# Side-chain substitutions in a nanobody against a DUF4054 protein

The target is a DUF4054 domain-containing protein from Enterobacterales: MPKNQSLPAVSDFRREFPQFADPAKYPEAQIQFRLNLADELLTENVTGKKLFPYFAGLFVAHYMTLWAADSRAMLAGGPGGSTNGVQSSSPLTR

The starting binder is a nanobody, numbered sequentially along its chain: QLQLVESGGGLVQAGGSLRLSCTASGSSDAMGWFRQGPGKEREFVASILVASGFTYYADSVKGRFTISRDNAKNTLYLQMNSLKSEDTAVYYCAAINFSPGRDMTAHWGKGTRVTVSS

Structure prediction before any mutation:
Amino acid sequence: MPKNQSLPAVSDFRREFPQFADPAKYPEAQIQFRLNLADELLTENVTGKKLFPYFAGLFVAHYMTLWAADSRAMLAGGPGGSTNGVQSSSPLTR
Amino acid sequence: QLQLVESGGGLVQAGGSLRLSCTASGSSDAMGWFRQGPGKEREFVASILVASGFTYYADSVKGRFTISRDNAKNTLYLQMNSLKSEDTAVYYCAAINFSPGRDMTAHWGKGTRVTVSS
Repeated sequence: MPKNQSLPAVSDFRREFPQFADPAKYPEAQIQFRLNLADELLTENVTGKKLFPYFAGLFVAHYMTLWAADSRAMLAGGPGGSTNGVQSSSPLTR
Repeated sequence: QLQLVESGGGLVQAGGSLRLSCTASGSSDAMGWFRQGPGKEREFVASILVASGFTYYADSVKGRFTISRDNAKNTLYLQMNSLKSEDTAVYYCAAINFSPGRDMTAHWGKGTRVTVSS
């Protein structure tokens, strides 16, 4: 149950951010995990209830883009394929 | 202490154009434009993800407004074309960092007024 009542569902996110519409490319589990993080880290008290979905969506879009780029870099470069030497402790917490 | 300074607002006739600018004092992960019309709540206009360049627009402005960013200057732009009276509002620049931490907050400029006359 979300802390923020206006937190988008995955379907709402895909509708507002249509580059993430393909579930084969952008799995629901990855989006849902980042929606849960947005719910923990952002609050309606700061953004207002009306604007919270847009900030949560931007949060998820930002980290889904990083997730997808890290996946591509790993596939393209093998074990040494990193994103310009940026250290990563986890693909999920960047 | 991210600071945002908007400029470029003014009075313009319907059908006209304006370009808004927002200069940020530091980096952010996402930036956007929001607006508040007379007697209305603040609403989303357009946004950009800084790293990827992906852009998003409210339906009411698609095809008329273009958001862009100059990475070297940390400056966000909003090109507003085919302006209508309903675009009359104070336009606010917003920025947010999504770095790990507890207190992720949006940072707002003071706004720049756009008035579209008929």

All structures and effects described here come from computational prediction of the interface, not from measurement.

## Round 1: F98->L and R102->W

Carrying F98->L and R102->W, the binder is about unchanged in predicted binding relative to the starting design. Binder F98 lies against target L58, F59, H62 and Y63, and its backbone hydrogen-bonds to Y63. Leucine preserves all of this except the packing against Y63, which suggests that a smaller hydrophobic group can serve here. Binder position 102 makes no lasting contact as either arginine or tryptophan. Neither substitution is kept.

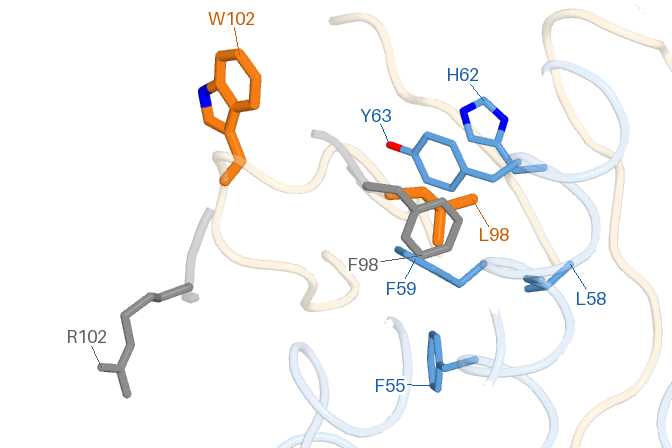
F98->L and R102->W with target F55, L58, F59, H62 and Y63, showing old side chains in gray, new ones in orange and target residues in blue. The close-ups each come from a single predicted structure, whose polar contacts are dashed; the text follows the consensus of the predictions, so the two can differ.

## Round 2: F98->G

According to the prediction, F98->G makes the binder far worse at holding the target. The variant cannot be placed reliably, so its contacts are unknown. Glycine removes the ring that covers target L58, F59, H62 and Y63, and the loss of that packing is a likely cause. F98 stays.

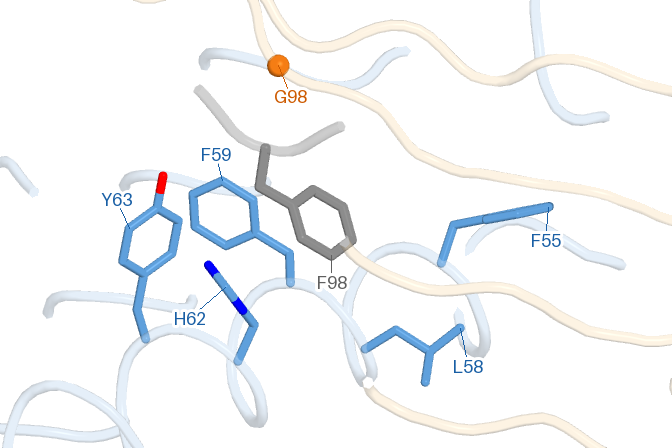
F98->G, laid onto the earlier design's pose, with target F55, L58, F59, H62 and Y63.

## Round 3: Y56->H and F98->P

Together, Y56->H and F98->P appear in the model to impair binding. Binder Y56 normally rests against target F17, Q19 and L58 and hydrogen-bonds to Q19, but the variant yields no dependable pose for comparison. Histidine offers less nonpolar surface, while proline at 98 removes the aromatic ring and constrains the backbone. Either could be responsible, and the starting design stands.

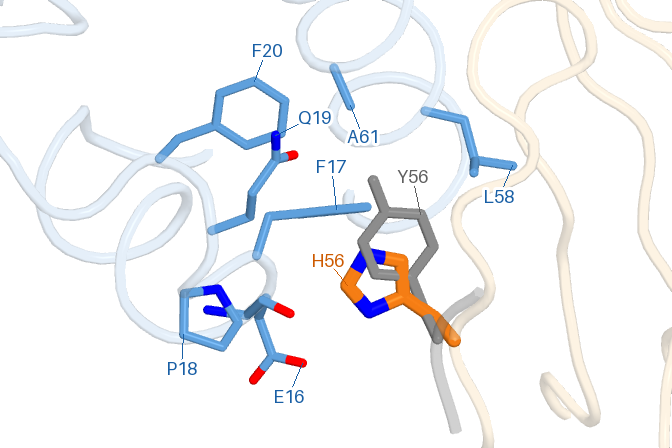
Y56->H with target E16, F17, P18, Q19, F20, L58 and A61.

## Round 4: Y56->W

Bearing the Y56->W substitution, the binder is predicted to bind the target more strongly. Tryptophan retains the tyrosine's contacts with target F17, Q19 and L58, including the hydrogen bond to Q19, and also reaches A61. The larger indole probably covers more of this mostly nonpolar patch while still offering a hydrogen-bond donor. This variant becomes the best design so far.

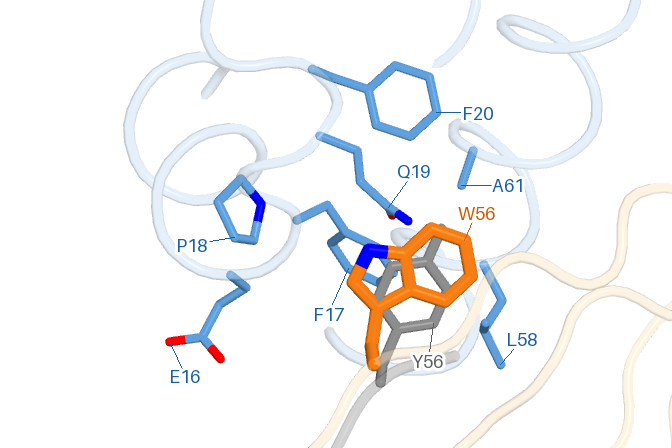
Y56->W beside target F17, Q19, L58, A61 and their neighbors.

## Round 5: S47->K

When binding is computed for the S47->K variant, it is weaker than for the best design so far. Binder S47 sits against target L58, and lysine extends to F17 as well. The binder shifts, however, and its F34, R42 and W56 lose contact with target F55, L51 and L58, respectively. A long, charged side chain seems hard to accommodate among these hydrophobic residues. Serine is retained.

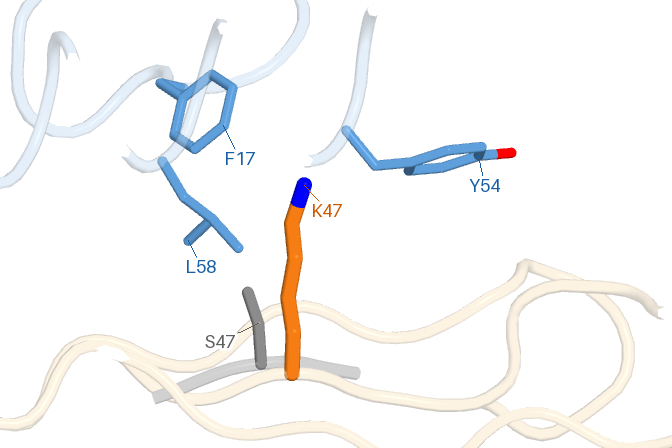
S47->K with target F17, Y54 and L58.

## Round 6: W56->Y and G101->T

With W56->Y and G101->T, the binder is roughly level with the best design so far in modelled binding. The pose moves, and the tyrosine touches only target F17, giving up Q19, L58 and A61. Binder T101 grazes target L41, where glycine has no stable contact. Binder M104 exchanges target L41 for F55, binder T105 leaves target V46, and the backbone bond from binder F98 to target Y63 disappears.

Since tryptophan outperforms tyrosine in round 4, the threonine may be compensating, though the contacts do not clearly show how. The pair is not carried forward.

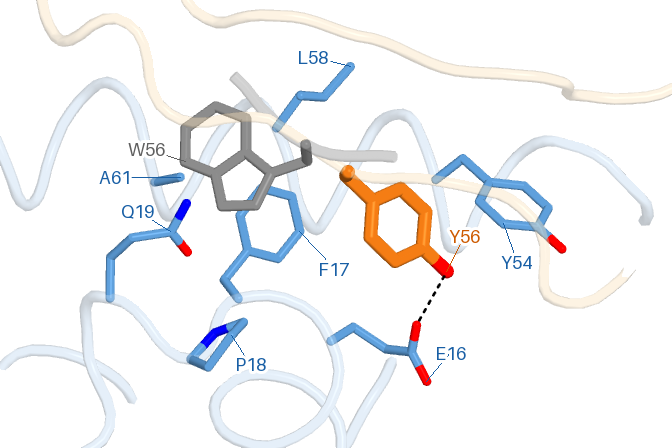
W56->Y with target E16, F17, P18, Q19, Y54, L58 and A61.

## Round 7: D29->T and S47->M

The prediction is that D29->T and S47->M make the binder much worse at holding the target. Each position keeps its partner, target H62 for 29 and target L58 for 47. Yet the binder settles differently: its W56 loses both packing and hydrogen bonding with target Q19, and its R42 leaves target L51. New contacts from binder P100 to target T93 and binder M104 to target F55 evidently do not compensate. The cause could be the lost carboxylate near the histidine, the added bulk at 47, or both. Both substitutions are dropped.

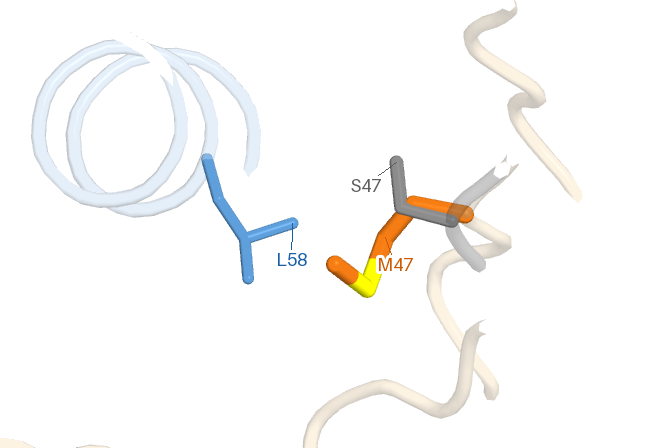
S47->M beside target L58.

## Round 8: W56->K and I96->T

W56->K with I96->T appears to impair predicted binding severely. In a shifted pose, the lysine forms a salt bridge with target E16, hydrogen-bonds to its backbone and lies against target F17 and Y54, but the tryptophan's contacts with Q19, L58 and A61 are gone. Binder T96 still meets target F55, with a smaller and more polar side chain than isoleucine. The new polar bonds seem a poor exchange for hydrophobic surface, although the two effects cannot be separated. W56 and I96 remain.

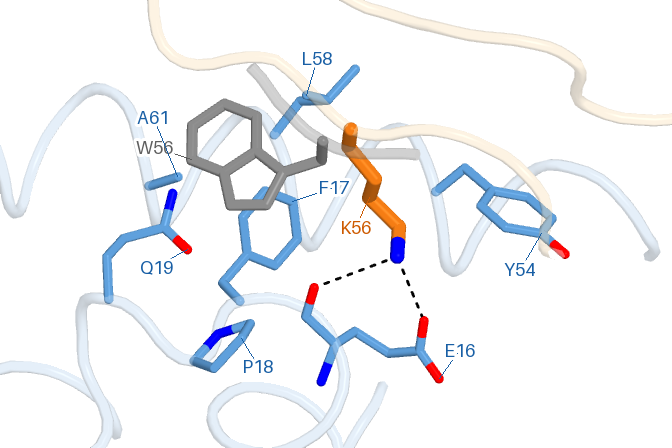
W56->K with target E16, F17, P18, Q19, Y54, L58 and A61.

## Round 9: F54->K

Bearing F54->K, the binder is expected to bind far less strongly. In the best design so far, binder F54 only brushes target Q19 and T65, and lysine keeps just the faint contact with T65. So small a difference does not explain so large a loss. One possibility is that a charge is unwelcome near the target's aromatic loop residues F17 and F20. The substitution is discarded.

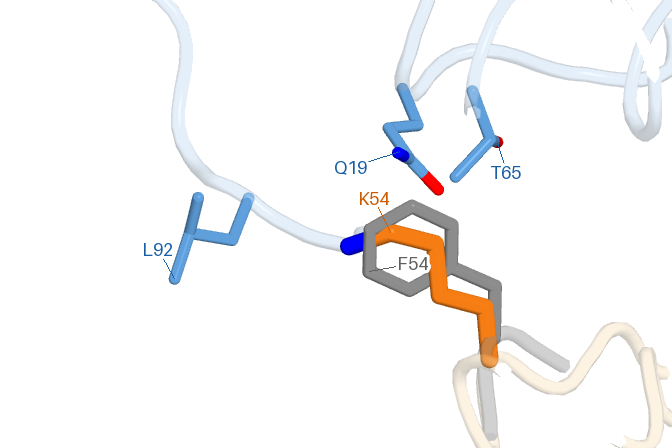
F54->K with target Q19, T65 and L92.

## Round 10: L49->D

Assessed for binding in the model, the L49->D variant is weaker than the best design so far. Binder L49 lies against target A61 and H62. Aspartate stays in contact with H62 and hydrogen-bonds to it, but loses A61. As the pose adjusts, binder S52 meets target T65 and binder W56 stops packing against target Q19. Nonpolar coverage of this helix is probably worth more than the added hydrogen bond, given the cost of stripping water from a carboxylate. Leucine is kept.

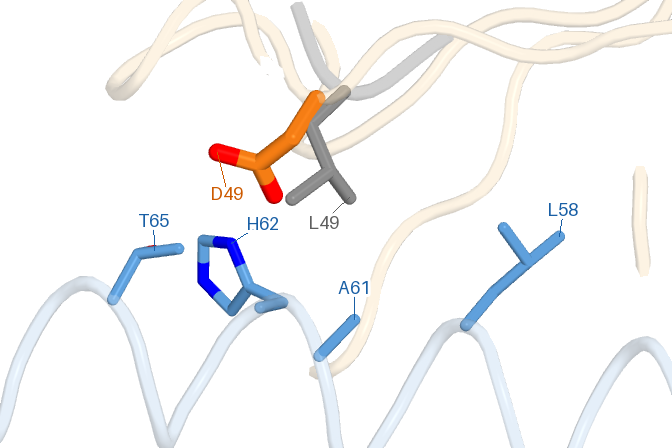
L49->D with target L58, A61, H62 and T65.

## Round 11: S28->A and F54->I

Carrying S28->A and F54->I, the binder is essentially unchanged in computed binding. Binder position 28 has no persistent target contact in either form. Isoleucine at 54 replaces light contacts with target Q19 and T65 by packing against F17 and F20. Set beside the lysine result, this suggests that hydrophobic character matters more at 54 than an aromatic ring does. The best design so far stays as it is.

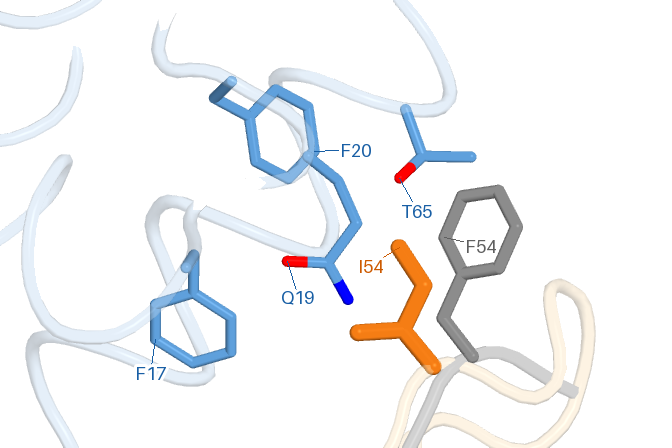
F54->I with target F17, Q19, F20 and T65.

## Round 12: F98->W

According to the prediction, F98->W leaves the binder far worse at holding the target. Tryptophan still meets target L58, F59, H62 and Y63, but the pose changes and the backbone hydrogen bond to Y63 is lost. Binder D29 also parts from target H62, and binder W56 loses its hydrogen bond to target Q19. The indole may be too large for this site, displacing the binder enough to disturb contacts elsewhere. F98 is retained.

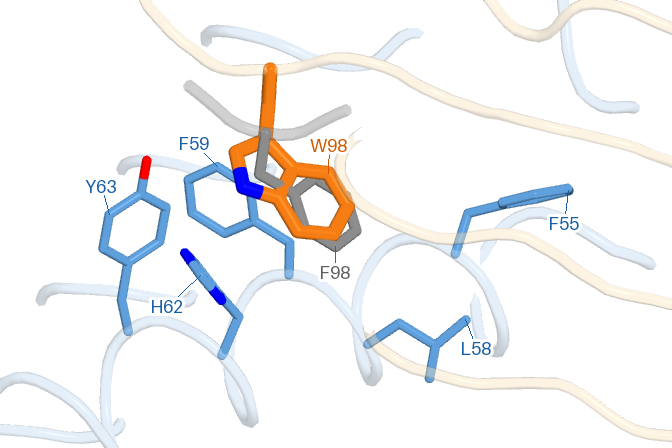
F98->W with target F55, L58, F59, H62 and Y63.

## Round 13: D103->G

D103->G appears to improve modelled binding greatly. Binder D103 has no regular partner on the target, and glycine only skims target L41, L42 and F59. The broader change is a new pose, with backbone hydrogen bonds from binder T55 to target Q19 and from binder S99 to target Y63, the latter replacing the bond from F98. Binder M104 trades target L41 for F55, and binder T105 leaves target V46.

Removing a charge beside a hydrophobic patch, or giving the loop more freedom to bend, may let the binder seat better. The variant is now the best design so far.

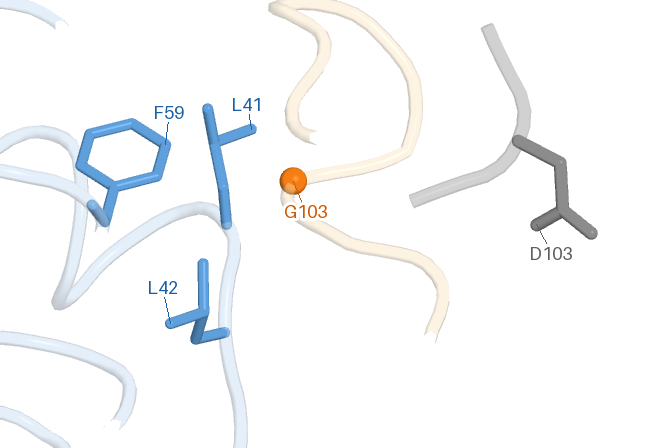
D103->G, with the old binder laid onto the new pose, beside target L41, L42 and F59.

## Round 14: I96->L

Bearing I96->L, the binder binds with about the same predicted strength. Both isomers rest against target F55, which seems to accept either branching pattern. The backbone hydrogen bond from binder F98 to target Y63 returns without evident benefit. Isoleucine stays.

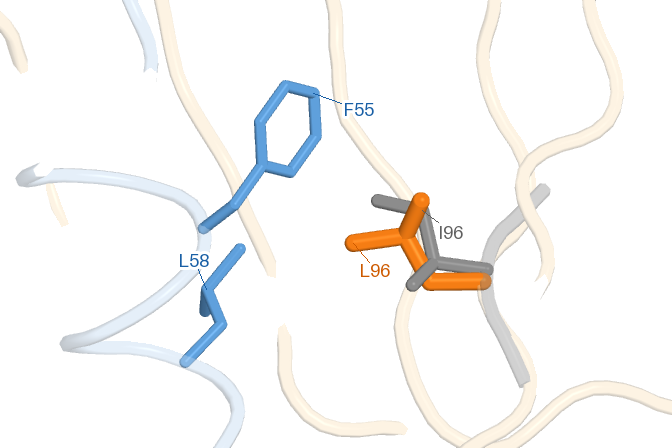
I96->L with target F55 and L58.

## Round 15: A51->I and G101->T

For the variant with A51->I and G101->T, computed binding is stronger than for the best design so far. Binder A51 makes no sustained contact, whereas isoleucine reaches H62, T65 and L66 on the target helix. Threonine at 101 again adds a light touch on target L41 that glycine lacks. The extended hydrophobic packing at 51 is a plausible source of the gain, but neither substitution is tested alone. Both are carried forward.

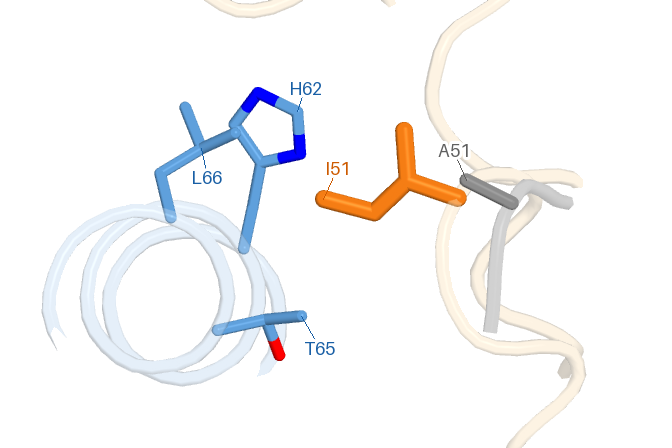
A51->I with target H62, T65 and L66.

## Round 16: S47->M

Carrying S47->M, the binder is about equal to the best design so far in predicted binding. Methionine keeps the serine's contact with target L58 and adds F17 and Y54, to no clear advantage. Bulk at 47 is therefore tolerable in this setting. That points toward D29->T as a cause of the loss in round 7, although the binder has changed in between. Serine is retained.

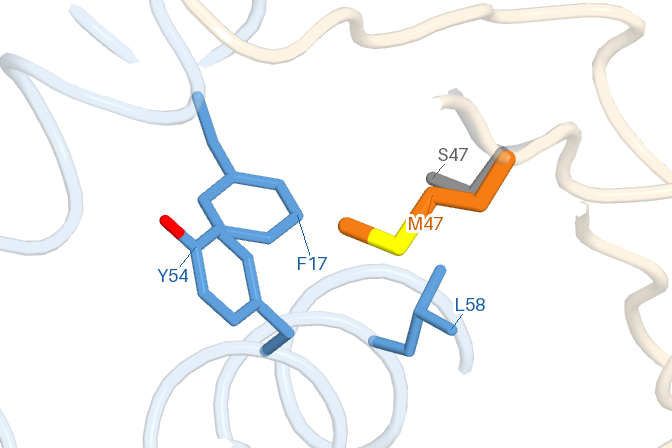
S47->M with target F17, Y54 and L58.

## The resulting design

The best design overall combines A51->I, Y56->W, G101->T and D103->G. It is predicted to bind far better than the starting design, and its interface is modelled with confidence.

Its sequence is: QLQLVESGGGLVQAGGSLRLSCTASGSSDAMGWFRQGPGKEREFVASILVISGFTWYADSVKGRFTISRDNAKNTLYLQMNSLKSEDTAVYYCAAINFSPTRGMTAHWGKGTRVTVSS

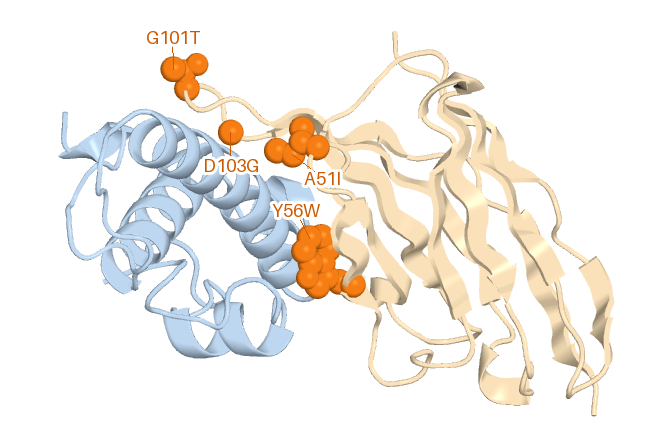
The whole final complex, with the target in pale blue, the binder in pale orange and the side chains that differ from the start as orange spheres.

## What the target asks of a binder

The predictions favor hydrophobic coverage of the target's helical surface from L51 to L66, supported by hydrogen bonds to target Q19 and Y63. Binder positions 56 and 98 are central, and they differ in the size they accept. Tryptophan does best at 56, spanning the target's F17 and Q19 loop and the helix. At 98, phenylalanine fits and leucine seems acceptable, while glycine and tryptophan are strongly disfavored.

Around these, the favored binder has leucine at 49, a hydrophobic residue at 54 and isoleucine or leucine at 96, with its F34, M104 and W108 also gathered on target F55. Glycine is much preferred to aspartate at 103, and isoleucine at 51 paired with threonine at 101 brings a further predicted gain. Serine suffices at 47, and aspartate is the cautious choice at 29.

The main thing to avoid is charge on or beside the nonpolar surface: variants with lysine at binder positions 47, 54 or 56 (the last alongside I96->T), or aspartate at 49 or 103, all fare worse in the predictions, even when they form a new salt bridge or hydrogen bond.